The target was an SCP domain-containing protein from Clupeocephala, a large group of bony fishes, and the sequence used may represent just one domain of it.

Target sequence: MADESFKKEFLDTHNAYRAQHGAPPLTFNTELDDAAQKWANQMLAKKKLGHSDTDDGENVFYAWSSETKTLTGKEAVDSWYSEIKDYDFKKSGHQPKTGHFTQVVWKSSTELGVGIATDGNTVFVVGQYRPAGNITNAGYYQKNVLPKGTE

The site combined several kinds of surface. A target loop running from K47 to D56 offered lysines at one end, aspartates at the other, and L49, G50 and H51 in between. The adjoining strands carried E58, N59, V60 and the aromatic residues Y62 and W64. Another stretch, from H94 through K97 to G99 and H100, completed a largely polar region.

The binder was a 93-residue minibinder that met this site with its second and third helices, a loop near its N-terminus, and its C-terminal end.

Starting binder: QYPKERFNIKGVDQDEAYSIFEKLFDEQIDDVMKEYEGKSKKEKKKIYEKFYEEIFKEFIKEVEKKYPKENLSEEEINEMYVLFMSYKYKYFQ

Folding the sequences together gives this model.
């Protein structure tokens, strides 16, 4: 179960990046929180990284540390957003290795859920988004993944 | 990028273990992505899971061959594998 500090950081970091890209802020949805938490728990139990069977948008995050430390809500989002370095805003459609970033800033997504599971050293974080981003139909990336400074 | 952490598994050089993983991954990833891109979410998950398990099986064999005296458990090998796969997971978003 993500604590209030983690959830606030997770949301605020998303919304800071989204504002830079002209996307409206996300708000939490408890149904998405529950689904994200269930999947984070399953990944931790199995020690296996992957997507759940959701139709919602989904980002997953794994980290490991030899020292027991508290992962911040910002750290997972920063990692997802860092894929912007590989994204060419002059191209259309899906671009490999950028899908975490594009979901973070996906304009038409309005709701967010978060789950985190850890044993102290291993941590899994799940973000879920509704409506789902990363729709590959023509025009969707251009409409939803706006250049930095759009606002 | 996530910070890279080093596991302390006796007798294992983590950089060498990662090189084993990376070779296996790089040999297959282009072909896998040809099948993966453009598929439904359900089909993508299936393709990913098959690839994940195939590389894991090969990784176990190569790690056991490289470190036979260390008697590594599958759990210890899996902890390396999950970390290494996480460095490459952006291919599958």
């Amino acid at each position: 179960m993500a604590d209030e500090s983690f959830k606030k950081e997770f949301l605020d970091t998303h919304n800071a990046y989204r504002a830079q890209h002209g996307a409206p802020p996300l708000t939490f949805n408890t149904e998405l929180d529950d689904a994200a938490q269930k999947w984070a728990n399953q990944m931790l139990a199995k020690k296996k990284l992957g997507h759940s069977d959701t139709d919602d948008g989904e980002n997953v995050f794994y980290a490991w540390s030899s020292e027991t430390k508290t992962l911040t809500g910002k750290e997972a989002v920063d990692s997802w957003y860092s894929e912007i370095k590989d994204y060419d805003f002059k191209k259309s459609g899906h671009q490999p290795k950028t899908g975490h970033f594009t979901q973070v800033v996906w304009k038409s997504s309005t709701e967010l859920g978060v789950g985190i599971a850890t044993d102290g050293n291993t941590v899994f974080v799940v973000g879920q988004y509704r409506p789902a981003g990363n729709i590959t139909n023509a025009g969707y990336y251009q409409k939803n993944v706006l250049p930095k400074g759009t606002e | 990028q996530y910070p890279k952490e080093r596991f302390n598994i006796k007798g294992v050089d983590q950089d060498e273990a990662y090189s084993i993983f990376e070779k296996l991954f790089d040999e297959q990833i282009d072909d896998v992505m040809k099948e993966y891109e453009g598929k439904s979410k359900k089909e993508k998950k299936k393709i990913y899971e098959k690839f994940y398990e195939e590389i894991f099986k090969e990784f176990i064999k190569e790690v056991e061959k490289k470190y036979p005296k260390e008697n590594l458990s599958e759990e210890e090998i899996n902890e390396m594998y999950v970390l290494f796969m996480s460095y490459k997971y952006k291919y599958f978003q």

All structures and binding effects described here were predicted by computer, and none was measured. Each design carried one mutation in the binder and was compared with the parent, meaning the best design up to that point.

E5Y, applied to the starting binder, yielded a much looser predicted binder of the target. In the parent, E5 lay in the N-terminal loop and rested against target W64 and S65. Tyrosine kept those contacts and also reached target A63, while binder E79 formed a salt bridge with target K47. An aromatic ring beside a tryptophan can look attractive, but the added contacts brought no benefit and did not explain the loss. The glutamate's charge or flexibility may have mattered.

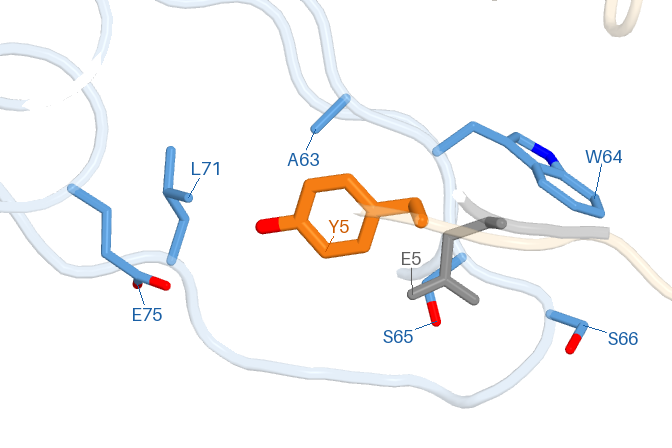
E5Y beside target A63, W64 and S65, with the old side chain in gray, the new one in orange and the target's residues in blue. Throughout, dashed lines are the polar contacts of just the one model drawn; the text goes by what most predictions agree on, which may be fewer bonds.

The E5T variant was also predicted to be a far worse binder than the parent. Threonine only grazed target W64 and no longer met S65, although binder K45 and Y89 gained contact with target H51. Short reach could have contributed, but tyrosine had ample reach and fared badly too. What the two replacements shared was the removal of a flexible, acidic side chain, and E5 was kept.

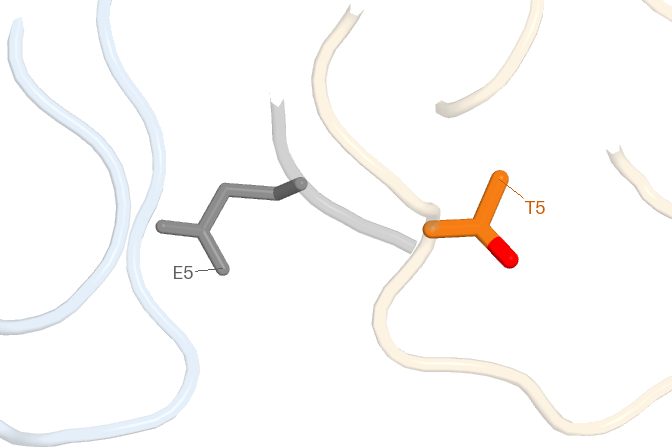
E5T, with the old binder laid onto the new pose and no target residue near enough to be drawn.

With K45H, predicted affinity was compromised. From the second helix, binder K45 had lain along target S52 and D53 and formed a salt bridge with the aspartate. Histidine, shorter and mostly uncharged at neutral pH, gave up these contacts and merely brushed target H51. A new salt bridge between binder E49 and target K48 did not make up the difference. The acidic end of the target loop appeared to suit a long, positively charged side chain.

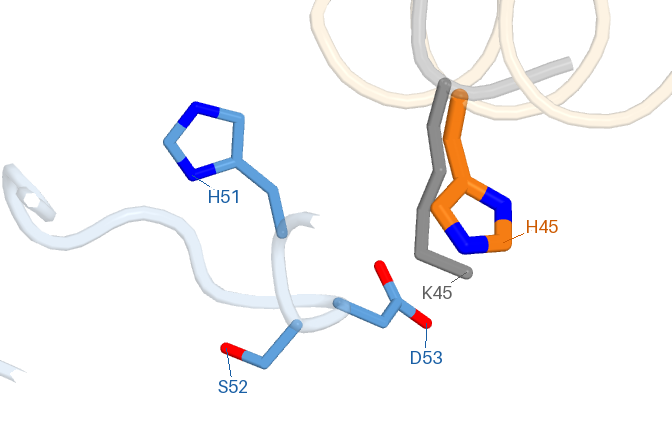
K45H with target H51, S52 and D53.

Under Y48E, the modelled interface became weaker. Binder Y48, a turn further along the same helix, had covered target L49 and G50 and hydrogen bonded to the L49 backbone. Glutamate made only a glancing contact with target H51. Binder Y52 picked up a bond to the L49 backbone, but the bonds from binder Y89 to target H51 and from binder Q93 to target H100 disappeared. Glycine leaves the backbone exposed for a flat ring to lie on, and a carboxylate was probably a poor substitute there.

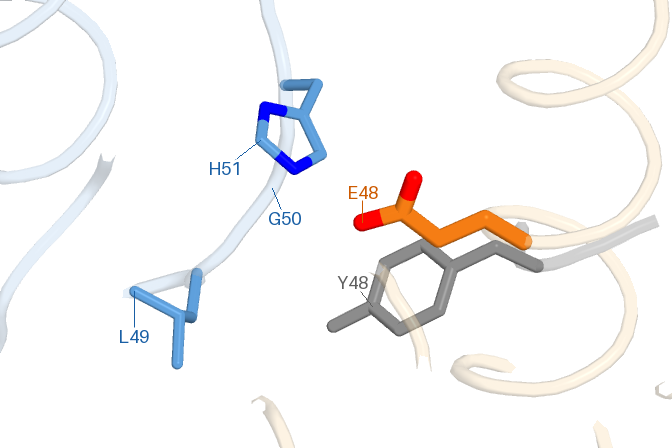
Y48E with target L49, G50 and H51.

The predicted effect of K41V on binding was strongly negative. Binder K41, also in the second helix, had hydrogen bonded to the backbone of target D55 and D56. Valine has no side-chain donor and little reach, and it scarcely met target T54. Binder K45 gained a bond to the backbone of target H51, to no net advantage. As at position 45, the result suggested that this acidic stretch favored a long, basic partner.

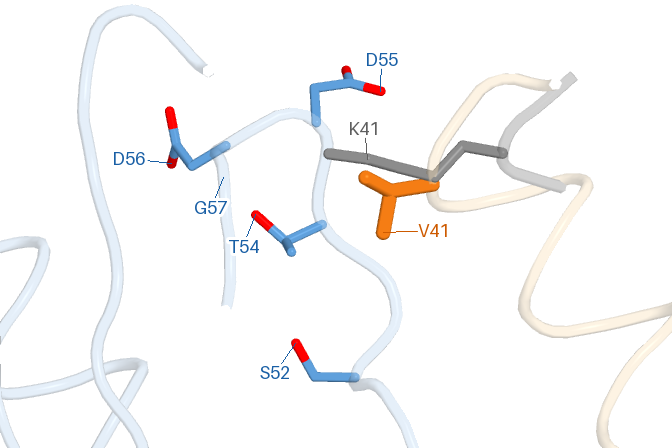
K41V with the target segment that includes T54, D55 and D56.

Predicted affinity following V82A turned out lower. In the third helix, binder V82 had sat against the ring of target Y62, whereas alanine made only faint contact with Y62 and K47. Binder Y48 also lost contact with target G50, and binder N78 lost its hydrogen bond to the backbone of target K47, although binder E79 gained a salt bridge to that lysine. Removing valine's methyl groups probably left the aromatic surface underpacked and loosened its surroundings.

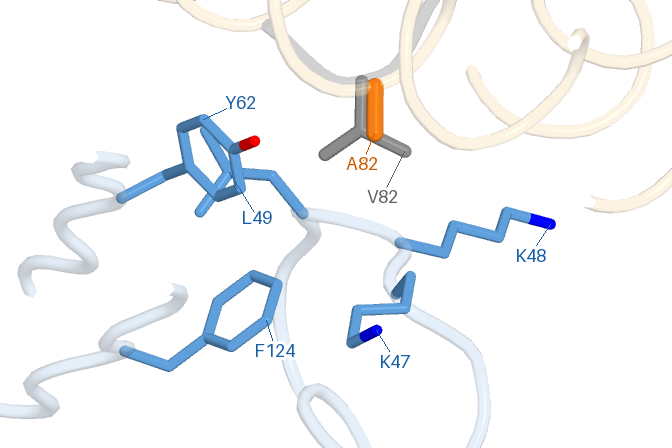
V82A among target K47, L49, Y62 and F124.

L83I yielded a much looser binder in the prediction. Binder L83 had also rested on target Y62, and isoleucine kept that contact while adding one with target W64. The contacts therefore did not account for the drop. The two residues are equal in size, but isoleucine branches next to the backbone, which changes its shape and makes it somewhat less comfortable in a helix. Either property might have been responsible.

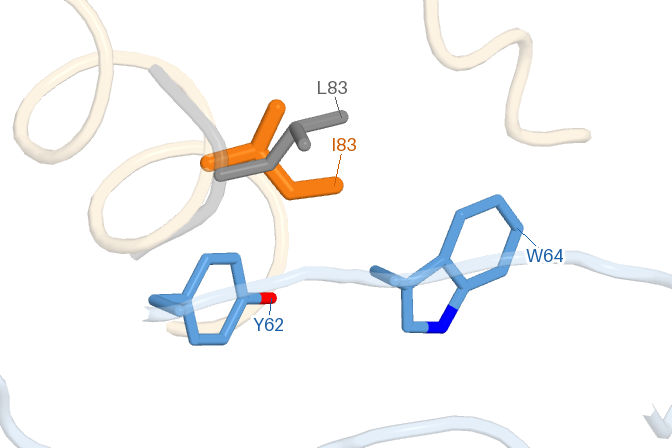
L83I with target Y62 and W64.

The V82S variant was computed to be a far worse binder than the parent. No reliable pose emerged, so the serine's contacts could not be compared with valine's packing on target Y62. Serine is both small and polar, and it fared worse than alanine had. That order was consistent with a position that needed nonpolar bulk, although the structural explanation remained uncertain.

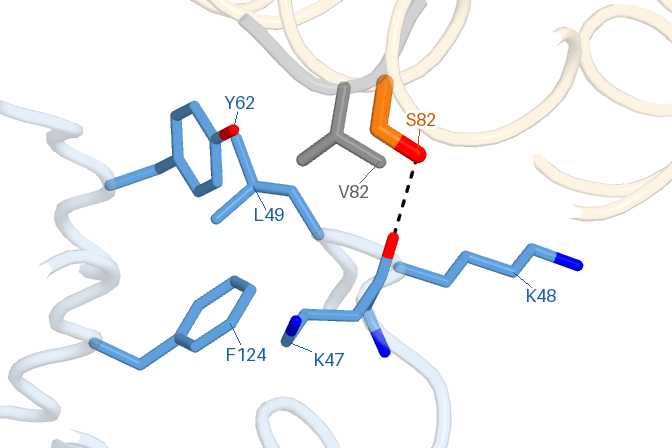
V82S with target K47, L49, Y62 and F124.

With I60M, predicted affinity was essentially unaltered. Binder position 60 lay in the second helix, and neither isoleucine nor methionine made lasting contact with the target. Exchanging one hydrophobic side chain for another away from the interface was apparently tolerated, but it offered no gain and the parent was retained.

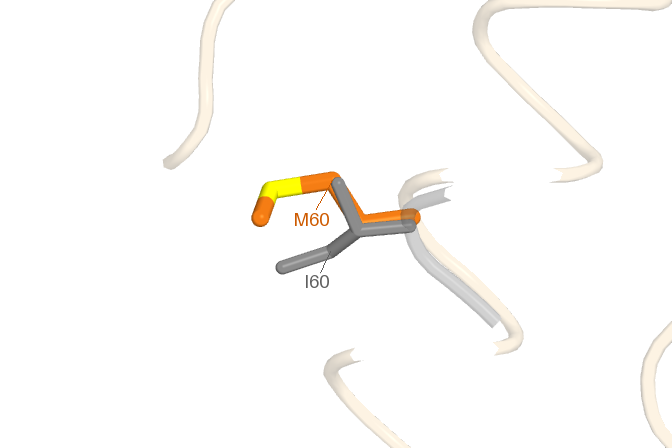
I60M, with no target residue close enough to be drawn.

Under L83A, the modelled interface became much weaker. Alanine still touched target Y62, as leucine had, and binder Y89 gained packing against target H51. However, binder Y48 came away from target L49 and G50, and binder K45 lost its salt bridge with target D53. Taken with L83I, this suggested that leucine's particular shape helped seat the binder, since neither an isomer nor a smaller residue could stand in for it.

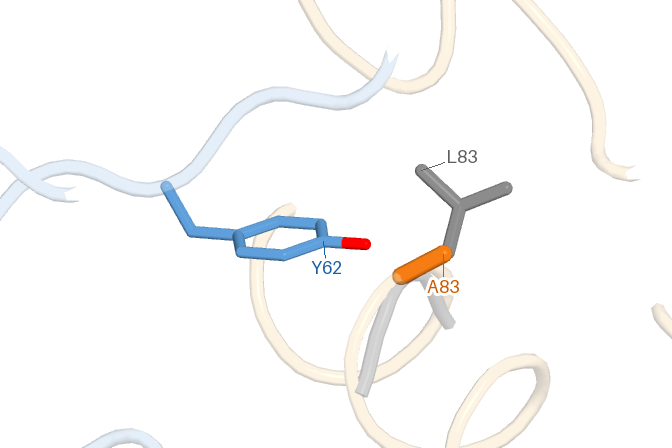
L83A next to target Y62.

The computed effect of Q93F on binding was strongly negative. The binder's C-terminal Q93 had hydrogen bonded to target H51, N59 and H100 and to the backbone of E58, while lying against G99 and H100. With phenylalanine, the complex could not be placed with confidence. A glutamine amide both donates and accepts hydrogen bonds, whereas a phenyl ring is bulkier and cannot replace those bonds, so a mismatch with this polar pocket was the likely cause.

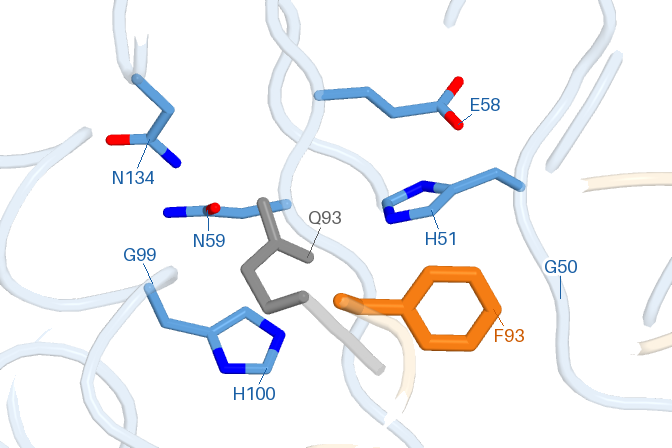
Q93F with target H51, E58, N59, G99 and H100.

Predicted affinity following Y89M turned out higher, and this design became the parent. In the third helix, binder Y89 had contacted target L49, G50, V60 and H100 and hydrogen bonded to both the side chain and backbone of H51. Methionine kept only the contact with L49. The backbone of binder F92 now bonded to target H51, while the salt bridge from binder K45 to target D53 and the bond from binder Q93 to target H100 were lost.

A shorter list of contacts could thus accompany a better design, and the contacts alone did not explain why. One possibility was that the flexible methionine relieved crowding and let the binder's C-terminal end settle against H51. The result also showed that the K45 salt bridge was not indispensable, so the cost of K45H may have owed as much to lost reach.

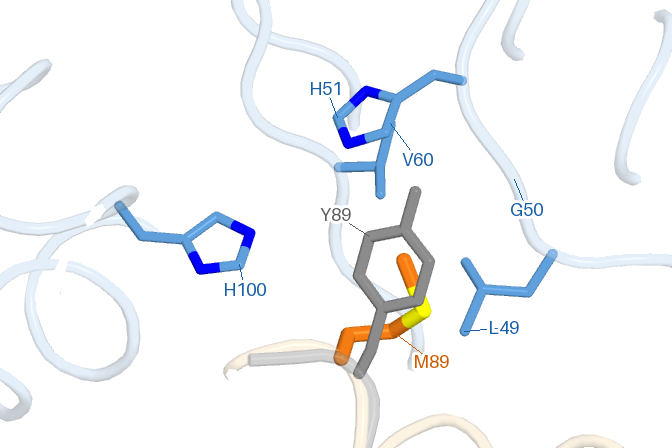
Y89M with target L49, G50, H51, V60 and H100.

E5Y, applied to the parent carrying Y89M, again yielded a much looser predicted binder. This time glutamate and tyrosine each contacted just target W64, so the contacts gave no reason for the difference. Seeing the same penalty in two backgrounds strengthened the case for keeping glutamate.

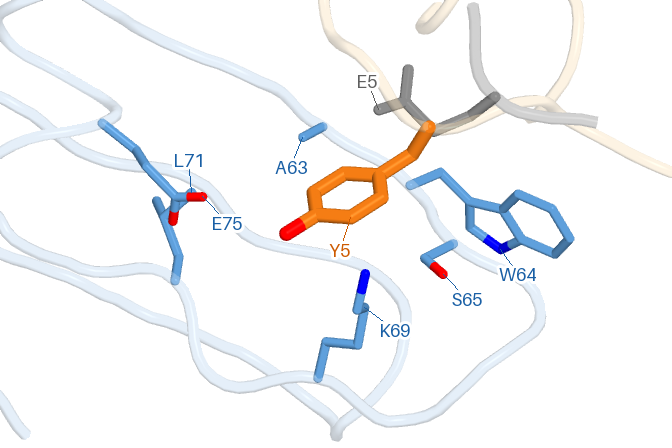
E5Y with target A63, W64 and S65.

The F7M variant was predicted to be a better binder than the parent, and it was carried forward together with Y89M. Binder position 7, in the N-terminal loop, lay against target W64 both before and after the mutation. The only change elsewhere was the loss of the bond from binder K41 to the backbone of target D56, which did not explain a gain. Methionine may have adapted to the tryptophan's surface more easily than a rigid ring, and sulfur often interacts well with aromatic groups.

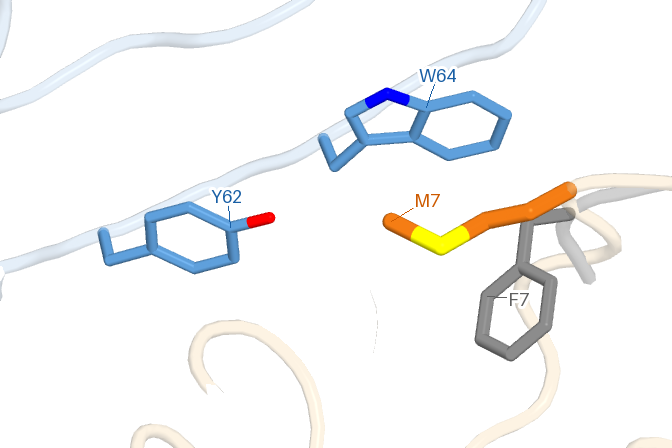
F7M with target Y62 and W64.

With E37D, predicted affinity stayed about the same. In the current parent, the binder's loop residue E37 hydrogen bonded to target H94. Aspartate kept the charge but, being one methylene shorter, only just reached the histidine. The bond therefore seemed to contribute little, and the mutation was not adopted.

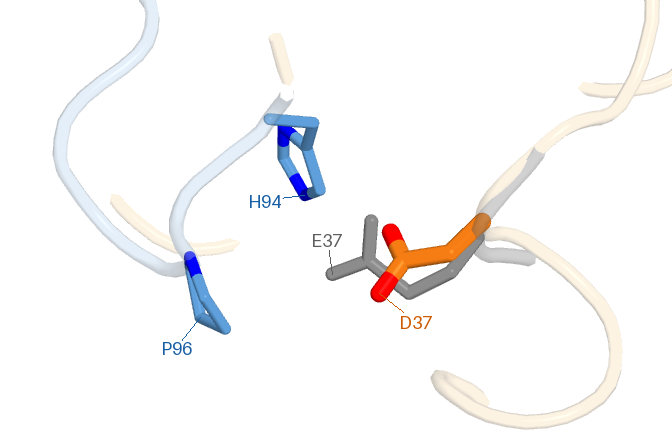
E37D with target H94 and P96.

Under K90M, the modelled interface became neither stronger nor weaker. Binder K90, in the third helix, had rested on target K97 with its positive charge close to that of target K85. Methionine preserved the packing and removed the like-charge pairing. That repulsion may have been mild, or its relief may have been offset by losing attraction to the nearby target E83 and D86. The lysine was retained.

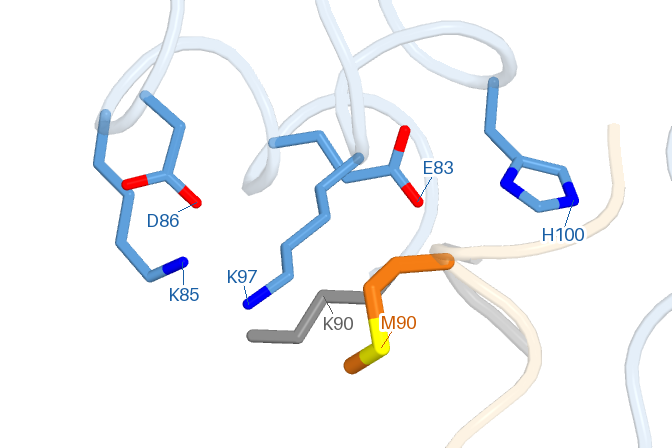
K90M among target E83, K85, D86 and K97.

The best design overall was F7M+Y89M. It was predicted to bind far better than the starting binder, and its interface was modelled with confidence.

Final binder: QYPKERMNIKGVDQDEAYSIFEKLFDEQIDDVMKEYEGKSKKEKKKIYEKFYEEIFKEFIKEVEKKYPKENLSEEEINEMYVLFMSYKMKYFQ

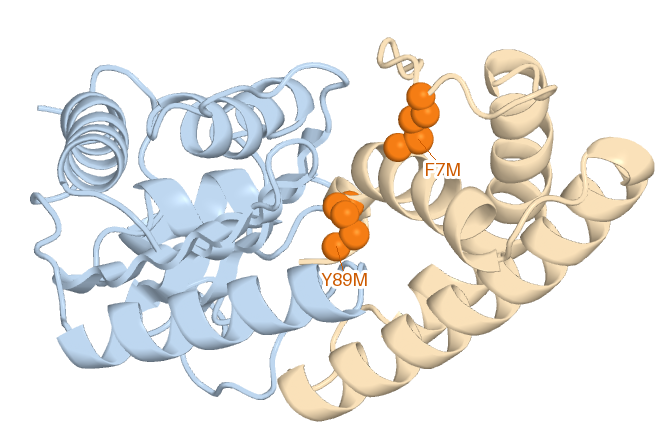
The final complex, with the target in pale blue, the binder in pale orange and the side chains that differ from the start as orange spheres.

For this target, the predictions favored nonpolar side chains of the appropriate shape on the exposed aromatics: binder V82 and L83 against target Y62, and M7 against target W64, with glutamate kept at binder position 5. Along the target loop, they favored binder Y48 over L49 and G50, the flexible M89 beside L49, and long, basic side chains at binder positions 41 and 45 facing the acidic stretch. The polar pocket around target E58, N59 and H100 was best served by the hydrogen-bonding amide of binder Q93. Binder positions 37, 60 and 90 tolerated the replacements tried without any predicted gain.

The predictions argued against shrinking the residues on target Y62, putting a polar group at binder position 82 or isoleucine at 83, shortening the lysines at 41 and 45, or replacing Y48 with an acid. They also disfavored aromatic rings at binder positions 5 and 93, and preferred methionine to the original rings at 7 and 89. Fit appeared to matter more than the number of contacts.